User: How does a helical minibinder grip a site where greasy side chains lie among histidines and charged groups? The target is PTS sugar transporter subunit IIA from Spirochaetales.

Target sequence: MTLLEAIDKSMIKVPLTAASGKEVVEELVSLYADREGLLPGRKDEIISLIMARESLGSTAMENGIAIPHAKIPGLSKPAVMIGVSRLPVPFGDSEHKGTKIFFLVLAPEENPTEHIQILASIAKLCSSSLFVRMLESAKSADDVYQLFFD

Starting binder: MSDVTEEERRFMEEFFREAMEKYRERNPGVSEERRRFVEEFVRIILPDLEDDLEMMKVGFQAVEAFLEGDEELFRRLMERARELEEEARRRR

Predicted complex (target, then binder):
Amino acid sequence: MTLLEAIDKSMIKVPLTAASGKEVVEELVSLYADREGLLPGRKDEIISLIMARESLGSTAMENGIAIPHAKIPGLSKPAVMIGVSRLPVPFGDSEHKGTKIFFLVLAPEENPTEHIQILASIAKLCSSSLFVRMLESAKSADDVYQLFFD
Amino acid sequence: MSDVTEEERRFMEEFFREAMEKYRERNPGVSEERRRFVEEFVRIILPDLEDDLEMMKVGFQAVEAFLEGDEELFRRLMERARELEEEARRRR
């Protein structure tokens, strides 16, 4: 599965309402949990896995993007959630600059290859300062969605 | 915060340092800004890779090939990653 195949408008939140890194993760995982009909215990497990992964090494980048992610037991295909915050959110080691754009990625435990491909695709897009500025300027989930398909 | 052992952290840092040295050797004309972007992104993927040194090398090289636009090499490296993935599954 490619990044473009994983993009789903229902998995995009603009603007994020969260003010902390954990709250951003909770807000974005809630989109996935609602779509999949997950029980609260499964939702909490996913959030915990992402926060544990983040503690191993921050995924926040200098350009204001973070890529919180984790391998999820029992997941059959990857999922990508995207969030844009109006104000910088402290996230991991990037507390000085803050993060406005979040790509939250859920990966199957058995498919590290597919995970690598998705992460590399996000990196390639976000290496463009123009693309990053367009994400920051997005006013709605629809605006963000169209950046990937126009 | 993290429960990552000091041994695991030291191993990952040594791998990272060596990988970036080889990246610089393979890409001597790359701007410092590009190098810092690659370095930052590699730090994101290193904890995700298995403790298998071969998978970590292949994963790093695949990301590098993709970012630098070498699609043919990327495809070959991703195929190798799938082979390693299957081997790991059989050994568990």
């Amino acid at each position: 599965m490619t990044l473009l195949e994983a993009i789903d408008k229902s998995m995009i939140k603009v603007p994020l309402t969260a003010a902390s890194g954990k709250e951003v993760v909770e807000e974005l995982v809630s989109l996935y949990a609602d779509r999949e009909g997950l029980l609260p215990g499964r939702k909490d497990e996913i959030i915990s896995l992402i926060m544990a992964r983040e503690s191993l090494g921050s995924t926040a980048m200098e350009n204001g993007i973070a890529i919180p992610h984790a391998k999820i037991p029992g997941l059959s295909k990857p999922a990508v959630m995207i969030g844009v915050s109006r104000l910088p959110v402290p996230f991991g080691d990037s507390e000085h600059k803050g993060t406005k754009i979040f790509f939250l990625v859920l990966a199957p435990e058995e498919n590290p290859t597919e995970h690598i491909q998705i992460l590399a695709s996000i990196a390639k897009l976000c290496s463009s300062s123009l693309f990053v500025r367009m994400l920051e300027s997005a006013k709605s989930a629809d605006d963000v969605y169209q950046l990937f398909f126009d | 915060m993290s429960d990552v052992t000091e041994e695991e952290r030291r191993f990952m840092e040594e791998f990272f340092r060596e990988a970036m040295e080889k990246y610089r050797e393979r890409n001597p004309g790359v701007s410092e800004e590009r190098r810092r972007f690659v370095e930052e992104f590699v730090r994101i993927i290193l904890p995700d890779l298995e403790d298998d040194l071969e998978m970590m090398k292949v994963g790093f090289q695949a990301v590098e090939a993709f970012l630098e636009g070498d699609e043919e090499l990327f495809r070959r490296l991703m195929e190798r990653a799938r082979e390693l993935e299957e081997e790991a599954r059989r050994r568990r």

Reply: It must cover nonpolar surface without stranding polar groups. Every structure and binding effect here is computed, and none is measured. Each mutant is compared with the reference, the best design so far.

User: Binder Glu40 touches target Met61 and Glu62, and binder Ile44 meets target Arg53, Thr59 and Met61. Is predicted binding tighter or looser after E40I and I44L?

Reply: Much looser, with no reliable pose. Isoleucine cannot replace Glu40's hydrogen bond to the target Glu62 backbone, but either change could be responsible.

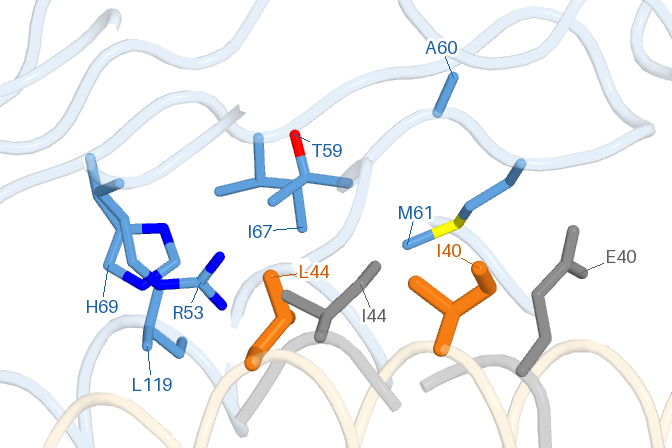
E40I and I44L near target Arg53, Thr59 and Met61, with old side chains gray, new ones orange and target residues blue. Only one of the repeated predictions is pictured each time, with dashes for its possible hydrogen bonds; a bond that most other predictions lack is treated as absent in the text.

User: Binder Arg34 grazes target Ser127, and binder Phe66 lies against target Ala120, Ser121 and Lys124. Do R34K and F66Y raise, lower or preserve predicted binding?

Reply: They raise it, making this the reference. Lys34 rests on Ser127, while Tyr66 keeps the ring's contacts and hydrogen-bonds to Ser121. A polar rim may suit this spot, though neither change is isolated.

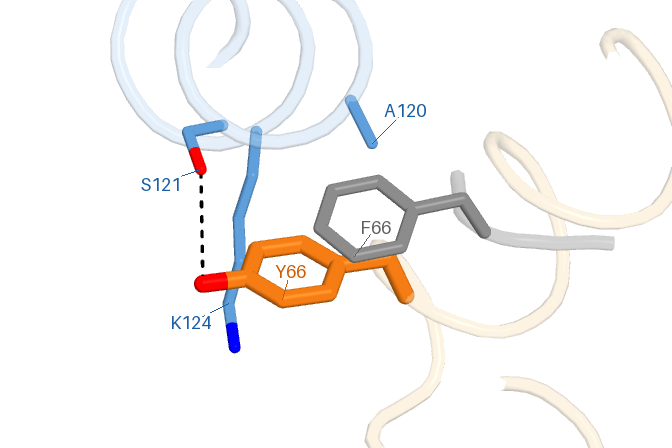
F66Y beside target Ala120, Ser121 and Lys124.

User: Binder Leu49 now touches target His69, Ala107, His115 and Leu119. In which direction does L49F push predicted binding?

Reply: Upward, so Phe49 is carried forward. It covers target Pro112, His115, Ile116 and Leu119, and binder Asp48 gains hydrogen bonds with His115 and Lys71. The ring probably fits this largely nonpolar patch and helps seat its neighbor.

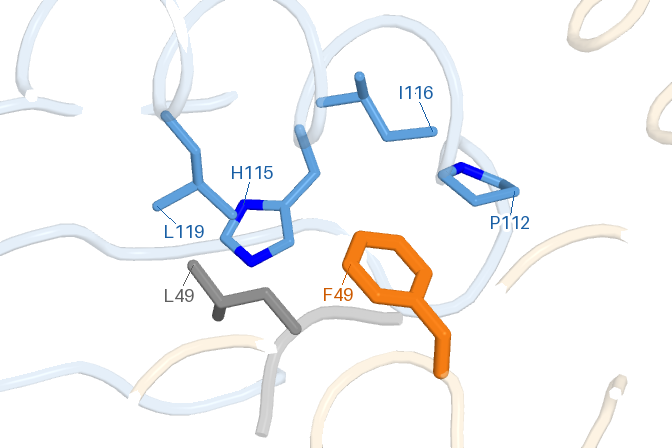
L49F among target Pro112, His115, Ile116 and Leu119, with the old binder overlaid on the new pose.

User: Binder Phe49 holds that patch, and binder Phe37 spans target Met61, Ala123, Cys126 and Ser127. Tighter or looser after F37V and F49W?

Reply: Far looser, by prediction. Val37 keeps only Ser127, and Trp49 only Ile116. Valine seems too short and tryptophan too bulky, though their effects are entangled.

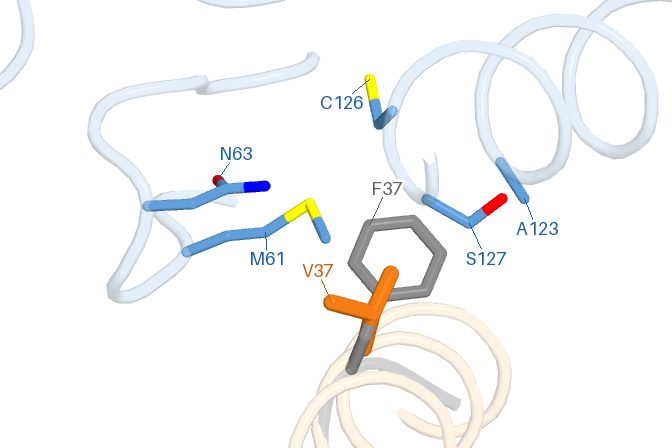
F37V near target Met61, Ala123, Cys126 and Ser127.

User: Binder Asp48 hydrogen-bonds with target His69, His115 and Lys71. Does D48M raise, lower or preserve binding?

Reply: It lowers predicted binding sharply. Met48 touches both histidines and target Leu119 but makes none of those bonds, and binder Phe49 loses His115 and Leu119. The histidines apparently need a polar partner.

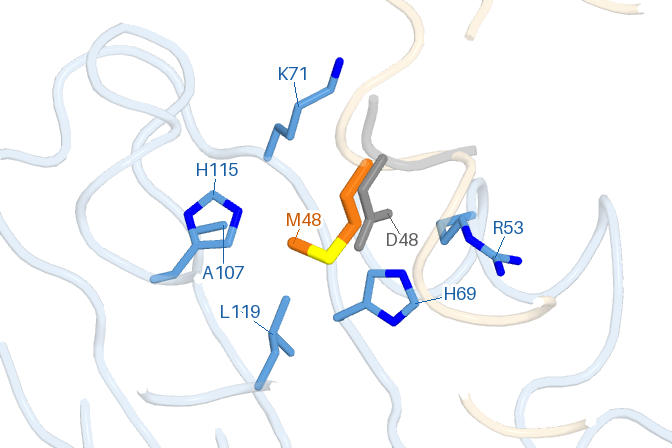
D48M near target His69, Lys71, His115 and Leu119.

User: Binder Met78 lies against target Thr113, Ile116 and Gln117. Which way does M78R, paired with D48M, push binding?

Reply: Steeply downward in the predictions. Arg78 trades its packing for a hydrogen bond to Gln117, and Met48 again lacks the histidine bonds. Since D48M alone does badly, arginine's own effect is unclear.

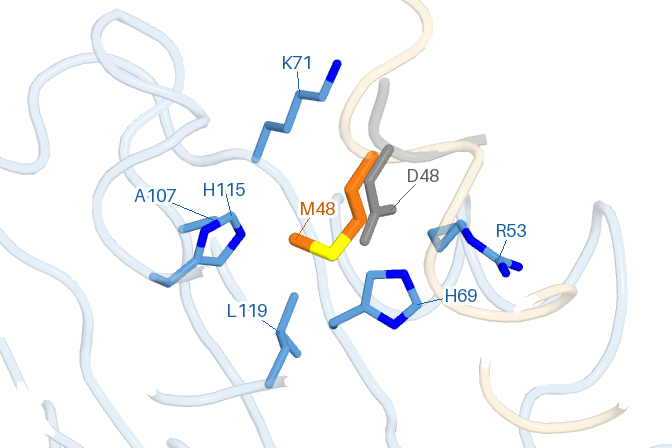
D48M near target His69, Lys71 and His115.

User: Binder Val63 touches target Ala120. Is the modelled grip tighter or looser after V63A?

Reply: Much looser. Ala63 has no lasting target contact, and binder Phe49 slips off target His115 and Leu119. Valine's extra carbons probably brace the surrounding interface.

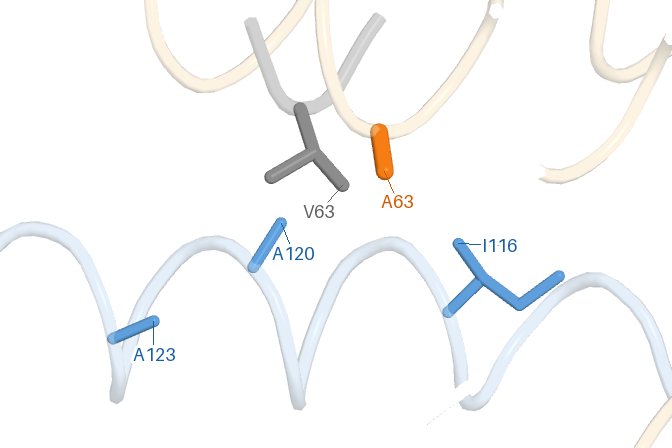
V63A near target Ile116, Ala120 and Ala123.

User: Binder Glu40 bonds to the target Glu62 backbone, while binder Gly59 and Ala62 skim target Ile116. Do E40A, G59R and A62L raise, lower or preserve binding?

Reply: They lower predicted binding greatly, leaving no dependable pose. Removing that bond or crowding Ile116 with larger side chains could each explain it.

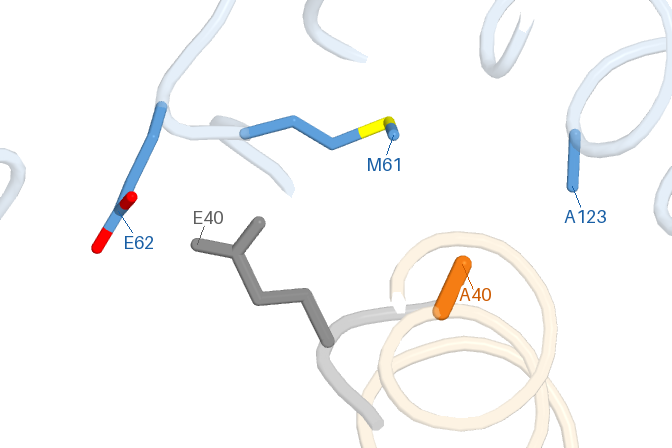
E40A near target Met61 and Glu62.

User: Binder Arg36 brushes target Glu62, Phe49 covers the target Pro112 patch, and Val63 meets target Ala120. Where do R36K, F49M and V63T push predicted binding?

Reply: Far downward. Lys36 loses contact, while Thr63 keeps Ala120. Met49 shifts toward target His69 and Ala107, where leucine sat, and binder Asp48 loses its His115 and Lys71 bonds. Undoing the ring's benefit plausibly contributes.

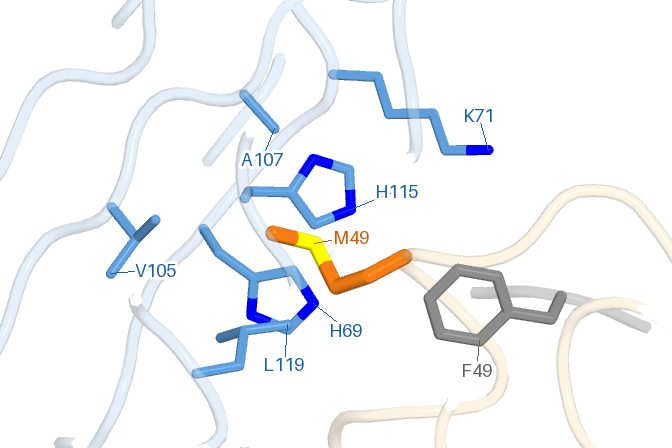
F49M near target His69, Ala107, His115 and Leu119, with the old binder overlaid on the new pose.

User: Binder Lys34 has no lasting contact in the reference, and binder Leu67 touches target Ala123. Tighter or looser after K34R and L67I?

Reply: Tighter, by prediction, and both changes enter the reference. The restored Arg34 grazes target Ser127, Ile67 keeps Ala123, and binder Arg82 gains a backbone hydrogen bond with target Thr113. These small differences don't clearly explain the gain.

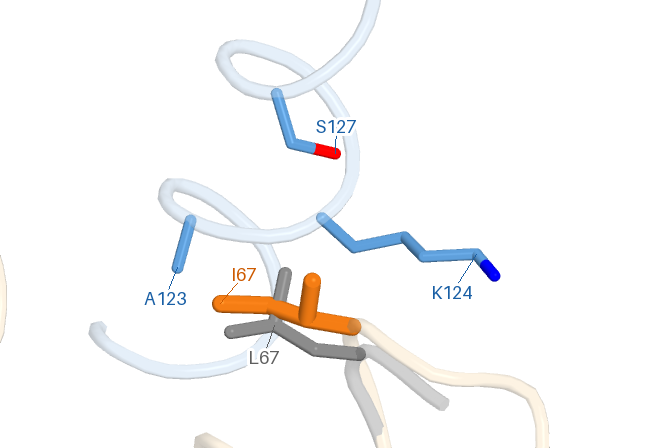
L67I beside target Ala123, Lys124 and Ser127.

User: Binder Phe37 spans the target from Met61 to Ser127, and binder Arg82 meets target Thr113. Do F37K and R82Q raise, lower or preserve predicted binding?

Reply: They lower it greatly, and the pose moves. Lys37 only grazes Ser127, and Gln82 only grazes Thr113. Like valine, lysine probably cannot replace the ring's broad nonpolar face, though R82Q may share the blame.

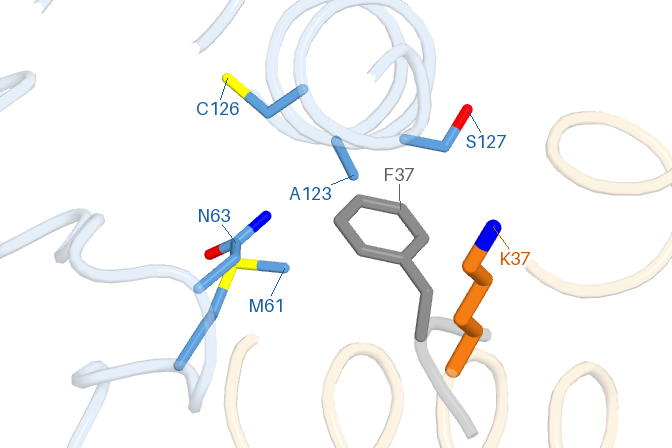
F37K near target Met61, Ala123, Cys126 and Ser127.

User: Binder Phe41 touches target Met61, Ile67, Leu119 and Ala123, and binder Glu40 and Ile44 also reach Met61. In which direction do E40D, F41H and I44V push binding?

Reply: Strongly downward, as modelled. Asp40 keeps its bond to the target Glu62 backbone, but His41 loses Ile67 and Leu119, and Val44 loses Met61. Smaller or more polar side chains likely underfill this greasy area.

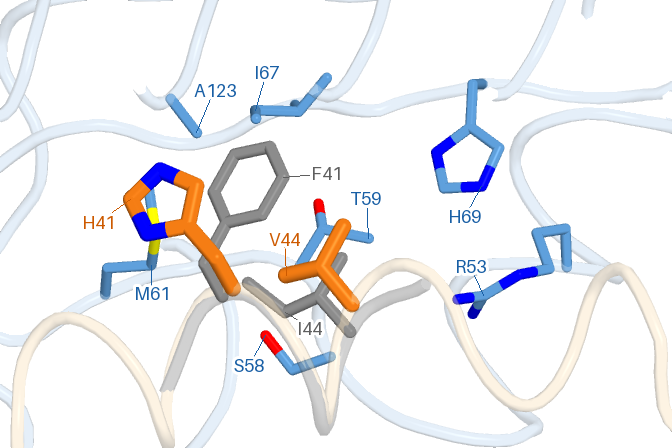
F41H and I44V near target Thr59, Met61, Ile67 and Ala123.

User: Binder Met55 rests on target Pro112 and Ile116, and binder Val63 on target Ala120. Is predicted binding tighter or looser after M55Y and V63L?

Reply: Much looser. Tyr55 swaps its packing for a hydrogen bond to target Thr113, Leu63 adds Ile116, and binder Phe49 loses Pro112. The extra bulk may disturb a snug fit.

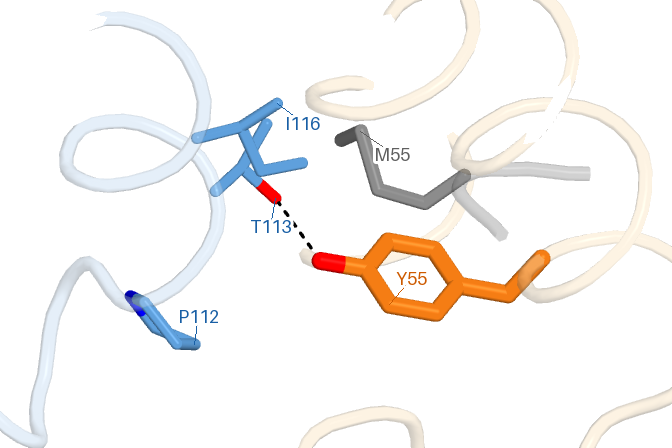
M55Y near target Pro112, Thr113 and Ile116.

User: Binder Ile44 lies against target Thr59 and Met61, and binder Arg82 against target Thr113. Do I44F and R82S raise, lower or preserve binding?

Reply: They lower predicted binding substantially. Phe44 retains a backbone hydrogen bond with target Arg53 but loses the packing, and Ser82 hardly reaches Thr113. Either loss could matter.

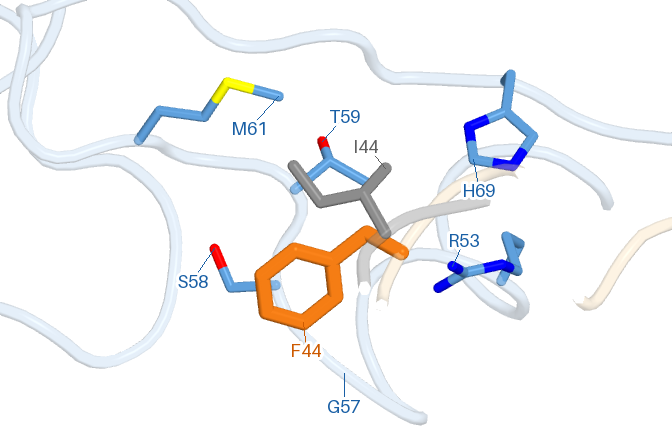
I44F near target Arg53, Thr59 and Met61.

User: Binder Asp48 bonds to target His69 and His115, while binder Ala81 and Arg82 make backbone hydrogen bonds with target Thr113. Which way do D48N, A81P and R82P push predicted binding?

Reply: Far downward, with a shifted pose. Asn48 keeps the histidine bonds, but neither proline holds Thr113. The prolines probably distort their helix, though losing aspartate's charge may also count.

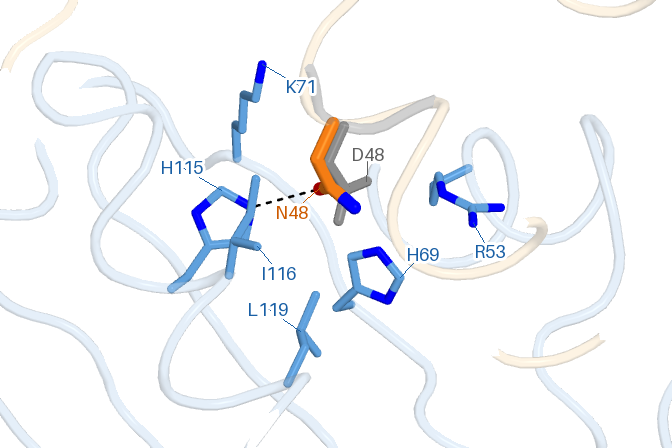
D48N near target Arg53, His69, Lys71 and His115.

User: Binder Phe49 covers the target Pro112 patch, binder Ile67 meets target Ala123, and binder Phe74 meets target Ala120. Tighter or looser after F49M, I67L and F74L?

Reply: Predicted to be much looser, and no trustworthy pose emerges. Leu67 appears in earlier references, so losing two aromatic rings is the likelier cause.

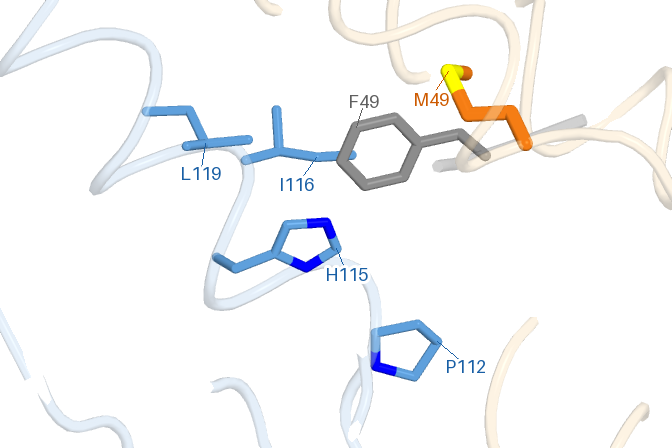
F49M near target Pro112, His115, Ile116 and Leu119.

User: Binder Val42 has no lasting target contact, Pro47 skims target Arg53, and Tyr66 touches target Ala120, Ser121 and Lys124. Do V42L, P47A and Y66H raise, lower or preserve predicted binding?

Reply: They raise it, and this mutant becomes the reference. Leu42 stays off the target and Ala47 still skims Arg53. His66 keeps Ala120 and Lys124 without Ser121, so that serine contact seems dispensable. Replacing proline may steady the helix, but the contacts don't single out a cause.

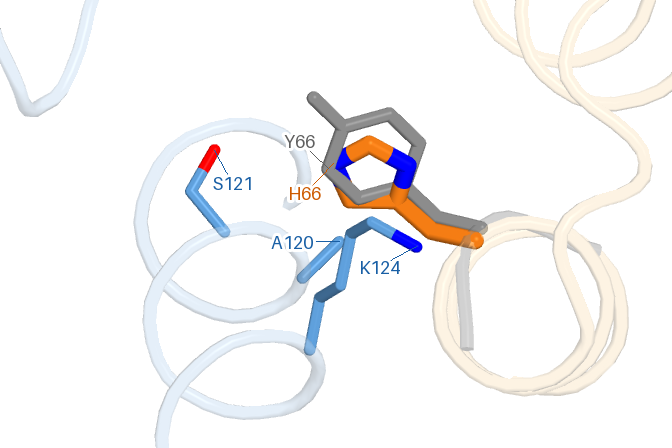
Y66H beside target Ala120, Ser121 and Lys124.

User: Which design is best overall?

Reply: That one. Relative to the start it carries V42L, P47A, L49F, F66H and L67I, and is predicted to bind far better, with a confidently modelled interface.

Final binder: MSDVTEEERRFMEEFFREAMEKYRERNPGVSEERRRFVEEFLRIILADFEDDLEMMKVGFQAVEAHIEGDEELFRRLMERARELEEEARRRR

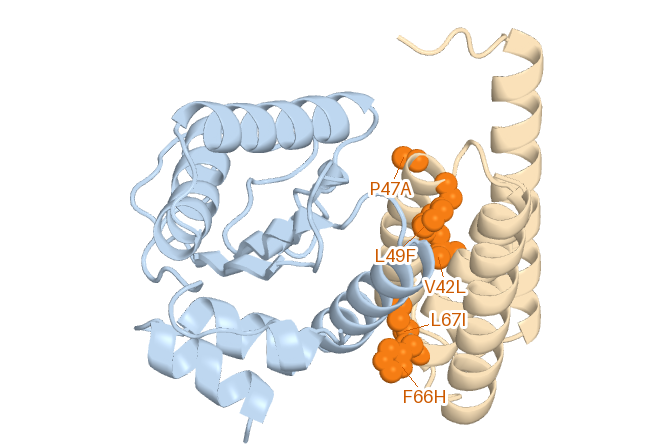
The final complex, with the target pale blue, the binder pale orange and side chains differing from the start as orange spheres.

User: What does this target want from a binder?

Reply: The predictions favor phenylalanine at binder positions 37 and 41, over the target's Met61 and Ala123, and at 49, against its Pro112, His115 and Ile116. They favor aspartate at 48, bonding to target His69 and His115 and pairing with Arg53, and valine at 63, against target Ala120. Single changes support positions 48, 49 and 63.

Less certainly, they favor binder Glu40 at the target Glu62 backbone, isoleucine at 44 and 67, methionine at 55 and 78, a ring with a polar edge at 66, and an intact helix presenting binder Ala81 and Arg82 to target Thr113. They argue against giving up the phenylalanines, putting a greasy residue at 48, shrinking 63, crowding target Ile116 or placing prolines at 81 and 82.